Interviewer: What is the target, and where does the binder sit?

Designer: It is a bacterial protein containing a diphthamide synthase domain. Our 66-residue helical minibinder lies across a site of helices, strands and loops. All structures and binding outcomes here are computed, not measured.

Interviewer: The target sequence is: MENINFFCSWSGGKDSCLSLYRAIKDGGIPKLLFTVFRGDGERSRSHGLDRSIIEAQSKSLGIPFEIRTADWGKYEGIFLDFLKEISIDGIQAGVFGDIDLQSHRDWVEAVCKKANVKPYLPLWKEQRESLVKEFVDLGFESVIVAVKSEIMGKEYLGRIIDHDLIKELKEKNIDPSGEGGEFHTVVIDGPIFDHKVELDFKEKIEVDKYCFLDVALK

The starting binder is: SRFVDAAREAADIYFDSGDLHAIDDLLLDNGFDPFQIYYIIESLKEWSEAGYTRQEIADILADMVQ

Co-folded model of the target and the binder:
């Protein structure tokens, strides 16, 4: 990616963050973090917090962000419009954190082709456990903010992913990548971050088969 | 409909096992295209993380794909 201007498809989690890091180390120039929220079934409080966290990550990374909301029938059109807009501004590459779902790769390639944007999937078909270990070895910190209550207890909420946690999860036969929704994370620090994103941990909330850590920015 | 039934089953698979490859195969077999599959899988992740129940998610997906 030597000297290529790119946007990163950004979730704020470990996979999008590692894909960003690898693109930068491969010589890419990060111009924008891009997030699309899905509008169907909205819970406005949840999206408000997610926006605040993305903004805090953007500030620490020194990379601007853009957020759009799209419903079912409008998703492709909104994403395609975005790609055409950034292409005019000299951003002709996109970085995506997809690892092994072929339909996701097919969608990324199809929409990028329509807009003359080159897709990069730096993590594609790599071993999920190896990627989590790399993330930790590089010095990234991510916080567990959601767990499947039948698989993982609420005591895991607020923990930083580290080698001890990876070992513990493997011993319990739990996928340490969280790919099946076993847990979800928010990245708060690491290489490429200027400073730690400070979170205030609030209540642990159980809804259906999930437990959540209510978090706010400090 | 076939789309509605498959979308509800996708929610069940996600909450029961989280097997995204099984969901991907199910949706492909029932005629969803890659854009639709991407949207459904990312919605399952996003809405479950936002505290939606299985039934709420299944109902939203069913209404959405009609």
């Amino acid at each position: 990616m030597e000297n290529i201007n790119f946007f990163c498809s950004w979730s704020g989690g470990k996979d999008s963050c590692l894909s960003l890091y690898r693109a930068i180390k491969d010589g890419g120039i990060p111009k924008l973090l891009f997030t699309v929220f899905r509008g169907d079934g909205e819970r406005s409080r949840s999206h408000g917090l997610d926006r605040s966290i993305i903004e805090a990550q953007s500030k620490s990374l020194g990379i601007p962000f853009e957020i759009r909301t799209a419903d079912w029938g409008k998703y492709e059109g909104i994403f395609l419009d975005f790609l055409k807009e950034i292409s005019i501004d000299g951003i002709q590459a996109g970085v995506f954190g997809d690892i092994d779902l072929q339909s996701h790769r097919d969608w990324v390639e199809a929409v990028c082709k329509k807009a003359n944007v080159k897709p990069y999937l730096p993590l594609w078909k790599e071993q999920r456990e190896s990627l989590v270990k790399e993330f930790v070895d590089l010095g990234f910190e991510s916080v567990i903010v959601a767990v499947k209550s039948e698989i993982m207890g609420k005591e895991y909420l607020g923990r930083i992913i580290d080698h001890d946690l990876i070992k513990e999860l493997k011993e319990k036969n739990i996928d340490p990548s969280g790919e099946g929704g076993e847990f979800h994370t928010v990245v708060i620090d690491g290489p490429i971050f200027d400073h730690k994103v400070e979170l205030d941990f609030k209540e642990k909330i159980e809804v259906d088969k999930y437990c959540f850590l209510d978090v706010a920015l400090k | 409909s076939r789309f509605v039934d498959a979308a509800r089953e996708a929610a069940d698979i996600y909450f029961d096992s989280g097997d995204l490859h099984a969901i991907d195969d199910l949706l492909l077999d029932n005629g969803f295209d890659p854009f639709q599959i991407y949207y459904i899988i990312e919605s399952l992740k996003e809405w479950s993380e936002a505290g939606y129940t299985r039934q709420e998610i299944a109902d939203i997906l069913a209404d959405m794909v009609q």

Mutations are always in the binder, and the residues they touch are the target's. Y38 rests against Y75, H104 and W107, and E49 hydrogen-bonds to H184. Would Y38I with E49D tighten or loosen the grip?

Designer: Loosen it, by prediction. D49 keeps the hydrogen bond, but I38 misses Y75, so losing the ring's reach may be the cost.

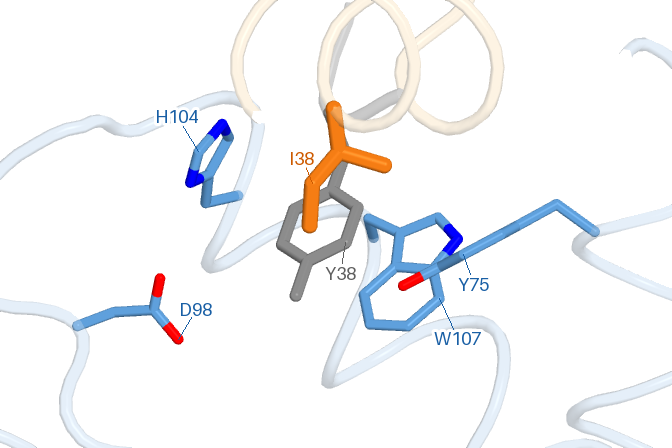
Y38I beside target Y75, H104 and W107, with the old side chain gray, the new one orange and target residues blue. The close-ups each come from a single predicted structure, whose polar contacts are dashed; the text counts only contacts that most of the models share.

Interviewer: L20 touches L101 and E179, while Y39 nestles among R38, D71, W72 and Y75. Does the binder attach better after L20R and Y39Q?

Designer: No, it is predicted to attach far less well. R20 forms salt bridges with D100 and E179 but approaches the positive R128. Q39 keeps only W72 and Y75, losing tyrosine's hydrogen bonds. Either could hurt.

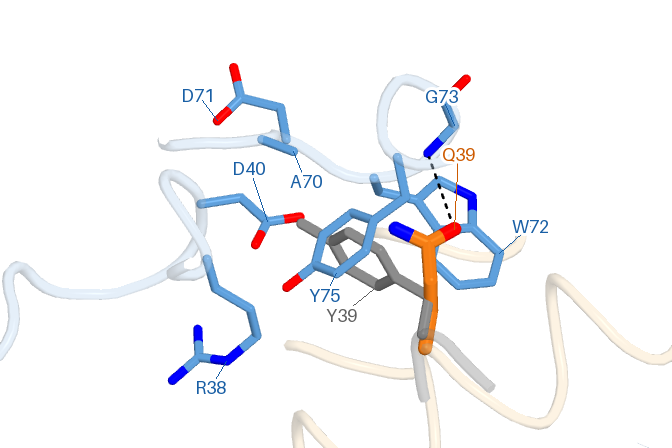
Y39Q beside target R38, D71, W72 and Y75.

Interviewer: Q36 leans on W72, as Y39 does, and S43 grazes R38. What would you expect from Q36R, Y39M and S43Q?

Designer: Expect much weaker binding. This variant has no reliable modelled placement, so contacts cannot explain why.

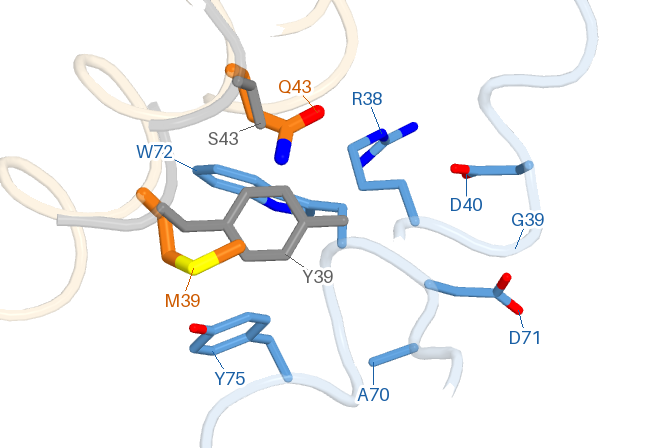
Y39M and S43Q near target R38, W72 and Y75.

Interviewer: Y14's backbone hydrogen-bonds to K148, and H21 bonds to D100 while touching L101. How does Y14E with H21W compare with the best design so far?

Designer: It is predicted to underperform badly. Its position is uncertain, though tryptophan may be too bulky for histidine's spot.

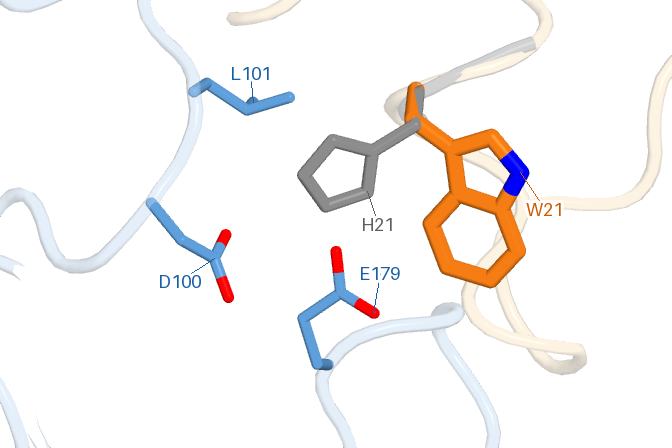
H21W overlaid on the earlier pose, near target D100, L101 and E179.

Interviewer: D24 hydrogen-bonds to S103, E42 touches R38 and H104, and S48 meets Y210. Is binding impaired by D24E, E42D and S48F?

Designer: Not at all; predicted binding is enhanced, and all three carry forward. The longer E24 adds hydrogen bonds to the backbone of Q102 and S103, D42 forms a salt bridge with R38, and F48 spans K148, H184 and Y210. Any of them might contribute.

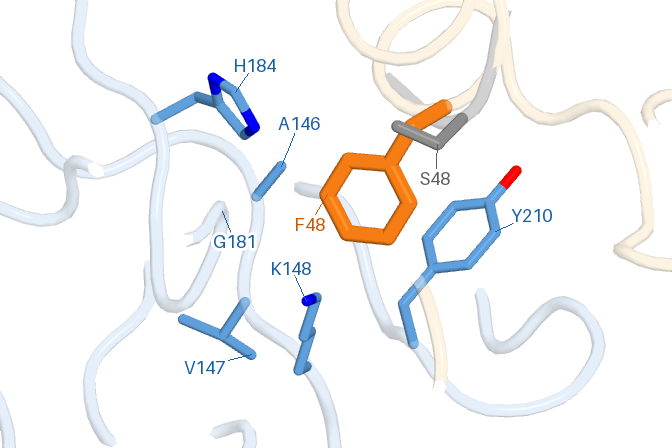
S48F beside target K148, H184 and Y210.

Interviewer: Q36 touches W72, and S43 now hydrogen-bonds to R38. Would Q36N with S43A tighten or loosen the grip?

Designer: Loosen it greatly, the prediction says, leaving no dependable pose. Alanine lacks serine's hydroxyl, and asparagine may fall short of W72.

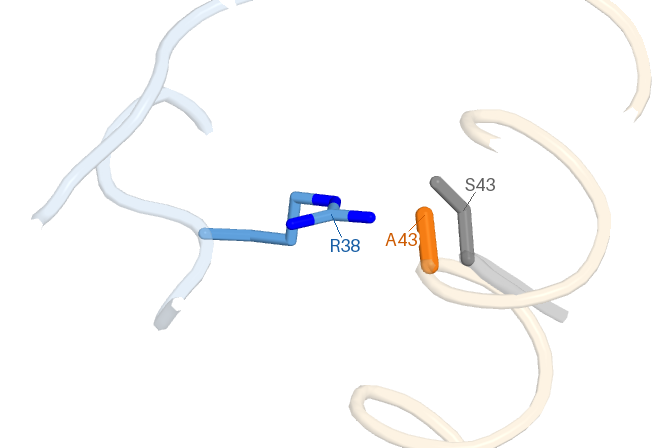
S43A beside target R38.

Interviewer: L20 lies against L101, and E49 bonds to H184. Is attachment better after L20R and E49N?

Designer: No, it is predicted to be worse. N49 retains the bond. R20 again pairs with D100 and E179, but repulsion from R128 may outweigh that.

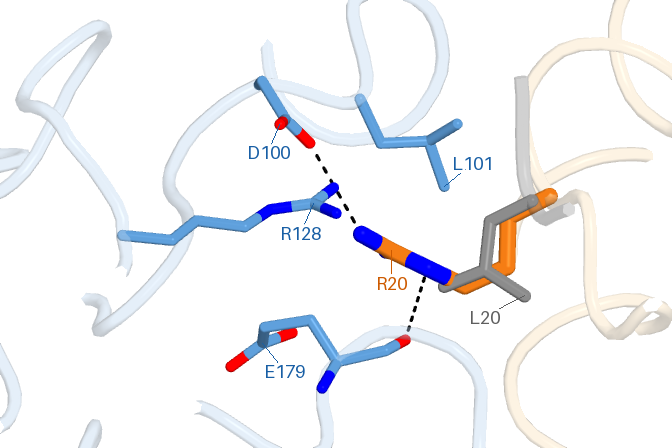
L20R among target D100, L101, R128 and E179.

Interviewer: E24 bonds to Q102 and S103, and F48 covers K148, H184 and Y210. What should I expect from E24L with F48V?

Designer: Expect far weaker binding, with no trustworthy placement. Leucine cannot make glutamate's side-chain hydrogen bonds, a plausible cause, though valine may share the blame.

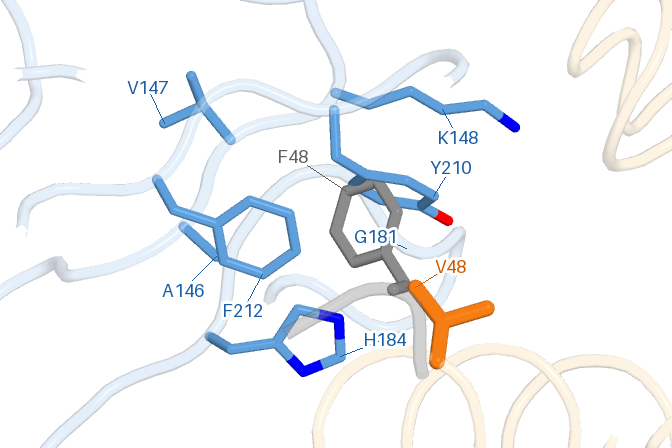
F48V beside target K148, H184 and Y210.

Interviewer: P34 touches S103, D106 and W107, and D42 pairs with R38. How do you rate P34N with D42E?

Designer: It is predicted to outperform the best design so far, so both stay. N34 keeps S103 and W107, and the restored E42 reaches H104 as well as R38. That reach may help, but the contacts don't settle it.

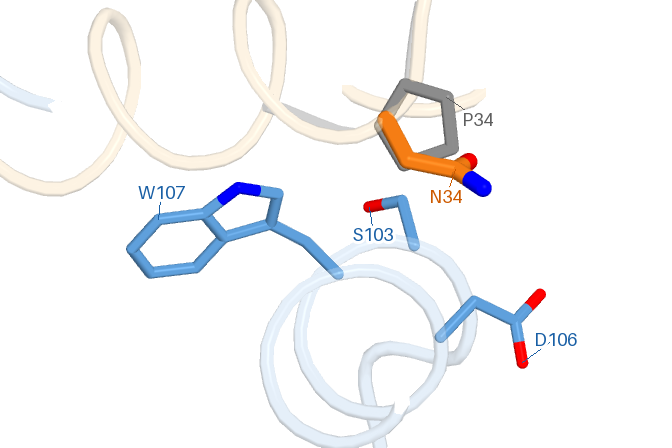
P34N beside target S103, D106 and W107.

Interviewer: E24 holds Q102 and S103, and Y39 hydrogen-bonds to D40 and W72's backbone. Do E24S and Y39R impair binding?

Designer: Yes, severely in the prediction, and no clear pose emerges. Serine may be too short, and arginine may be unwelcome beside the target's R38.

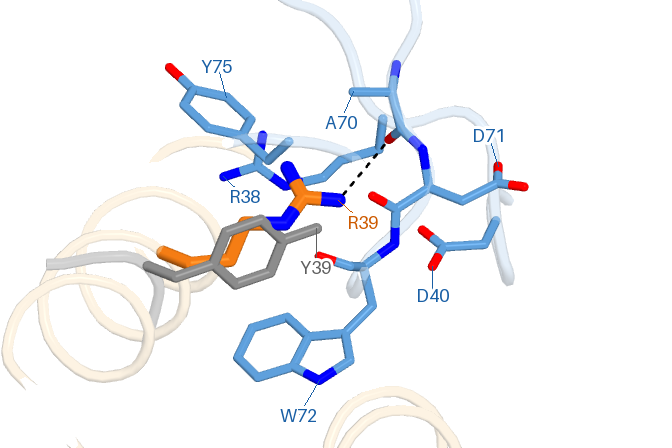
Y39R among target R38, D40, W72 and Y75.

Interviewer: Y14 bonds to K148, Q36 touches W72, and Y52 bonds to the backbone of target E42 and R43. Would Y14Q, Q36W and Y52S tighten the grip?

Designer: They loosen the modelled grip. W36 still meets W72, but Q14 only brushes K148, S52 has no lasting partner, and binder F15 loses target Y210. The thinner contact probably matters.

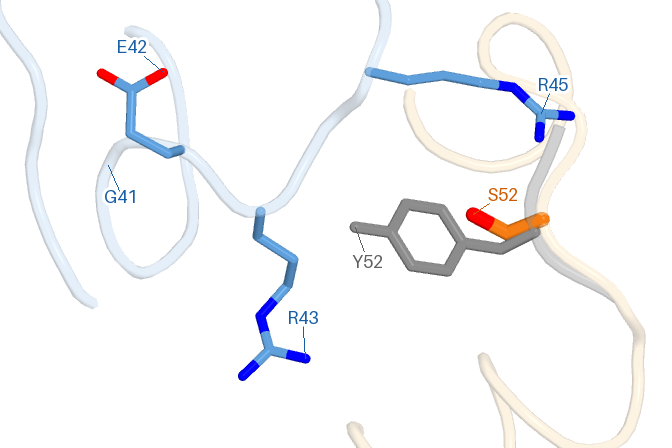
Y52S near target G41, E42 and R43.

Interviewer: With E49 on H184 and Y52 on that same loop, does the binder attach better after E49R and Y52D?

Designer: No, about as before by prediction, so neither is kept. R49 touches H184 without the hydrogen bond, while D52 gains a salt bridge to R43. Gains and losses may cancel.

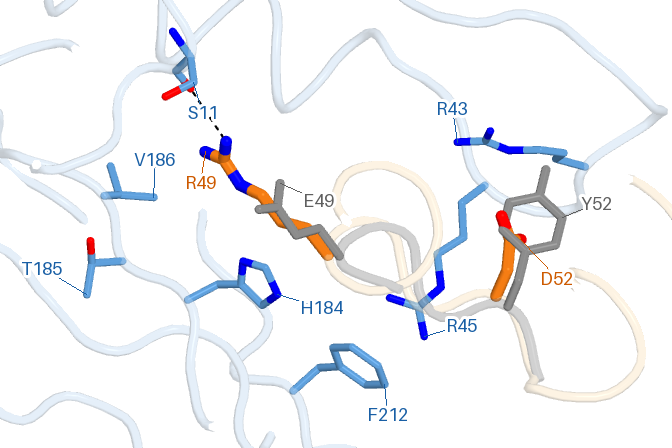
Y52D and E49R near target R43, R45 and H184.

Interviewer: H21 bonds to D100, and E46 forms a salt bridge with R38. What do you expect from H21M with E46Q?

Designer: Expect weaker binding. M21 touches D100 without hydrogen-bonding, and Q46 bonds to the backbone of V36 and R38 but loses the charge pairing. Either loss could explain it.

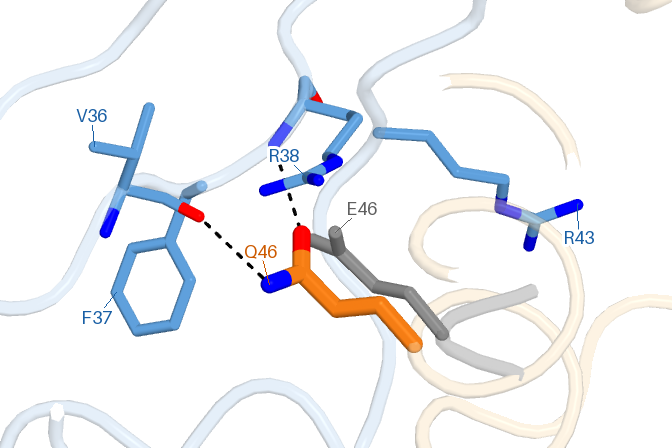
E46Q beside target V36, F37 and R38.

Interviewer: L20 meets L101 and E179, I37 rests on S103, and S43 skims R38. How does a variant with L20V, I37E and S43N compare?

Designer: It is predicted to fall far behind and cannot be placed reliably. Trimming one hydrophobic contact and charging another might be responsible, as might changing S43.

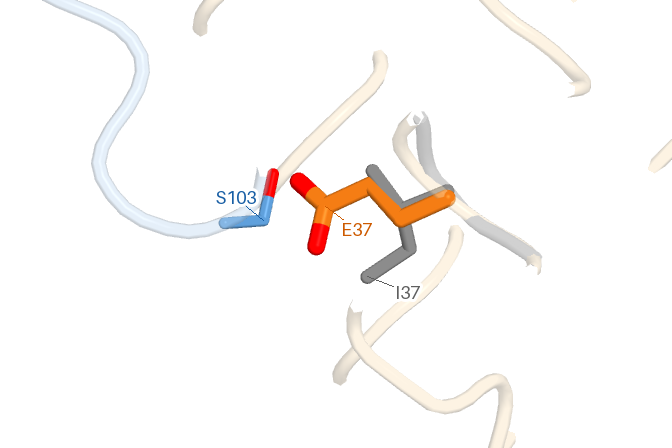
I37E overlaid on the earlier pose, beside target S103.

Interviewer: H21 contacts D100 and L101, N34 contacts S103 and W107, and A50 hardly reaches the loop around S46. Is binding impaired by H21R, N34H and A50W?

Designer: Yes, predicted binding drops sharply. R21 pairs with D100 but nears the positive K125, H34 trades W107 for D106, and W50 presses against F37, S46 and G48. Repulsion or crowding may offset the added contacts.

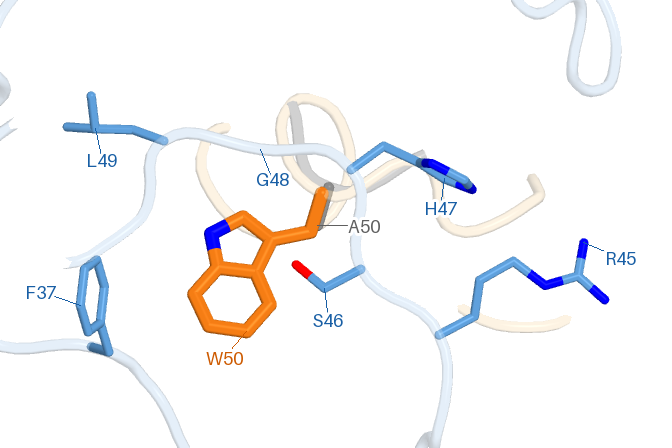
A50W beside target F37, S46 and G48.

Interviewer: F48 covers K148, H184 and Y210, and M64 touches D40 and W72. Would F48S with M64E tighten or loosen the grip?

Designer: Tighten it, by prediction, and both carry forward. S48 keeps only Y210, while E64 makes hydrogen bonds with W72, and binder W47 gains one to the backbone of target R38. These may more than repay the lost packing.

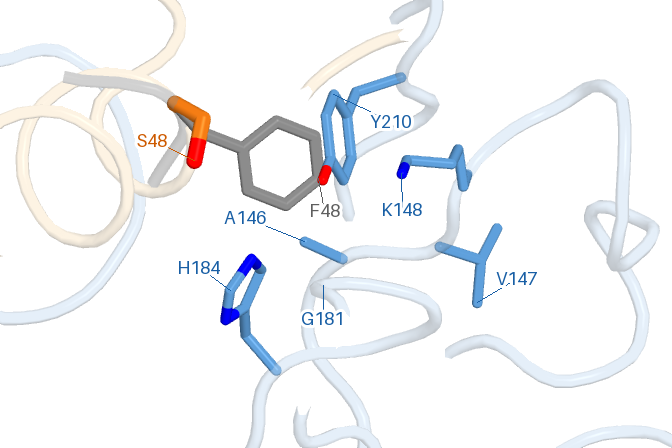
F48S beside target K148, H184 and Y210.

Interviewer: F15 rests on Y210, and E64 bonds to W72. Is attachment better after F15I and E64Q?

Designer: No, it is predicted to weaken. I15 bonds to K148 through its backbone but leaves Y210, and Q64 touches W72 without hydrogen bonds. Both losses may count.

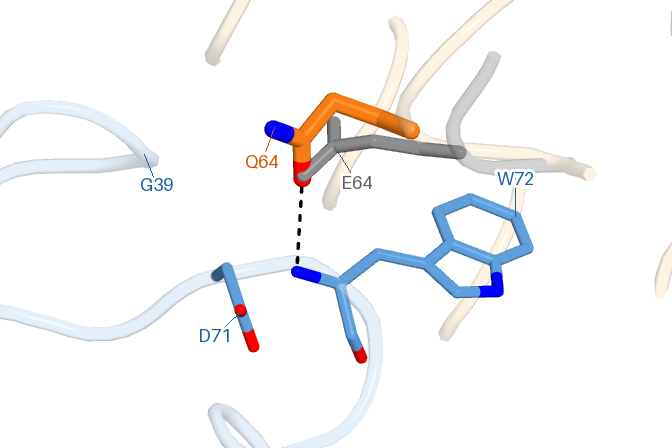
E64Q near target G39, D71 and W72.

Interviewer: Which design is best overall?

Designer: The one carrying D24E, P34N and M64E, with positions 42 and 48 back at their starting residues. It is predicted to bind far better than the start, with a confidently modelled interface.

Its sequence is: SRFVDAAREAADIYFDSGDLHAIEDLLLDNGFDNFQIYYIIESLKEWSEAGYTRQEIADILADEVQ

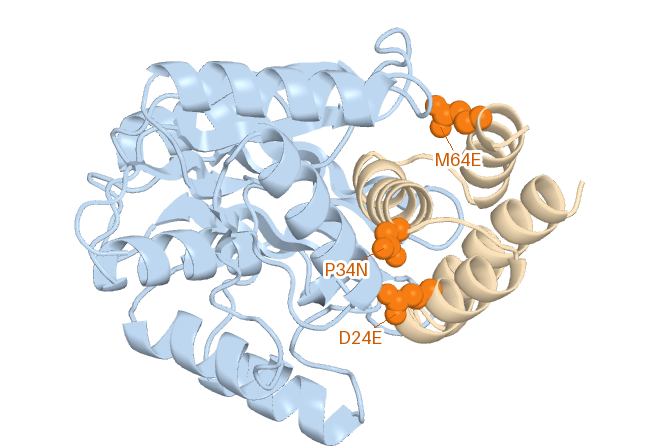
The final complex, target pale blue and binder pale orange, with side chains that differ from the start as orange spheres.

Interviewer: What does this target want from a binder?

Designer: The predictions favor an aromatic center on the binder's third helix, with F35, Y38 and Y39 against the target's W72, Y75 and W107 patch. Hydrophobic L20, I37 and I41 cover the target's stretch from L101 to H104, and F15 meets target Y210.

Around these, they favor polar groups with enough reach: binder E24 to target Q102 and S103, H21 to D100, E46 to R38, and E64 to W72. Binder position 34 accepts asparagine, and 48 needs no large ring.

They argue against replacing the binder's central tyrosines, putting arginine near the target's positive residues, or removing those hydrogen bonds. Every variant changing binder Q36 or S43 also fares worse. Since mutations always come in groups, each single-position preference remains an inference.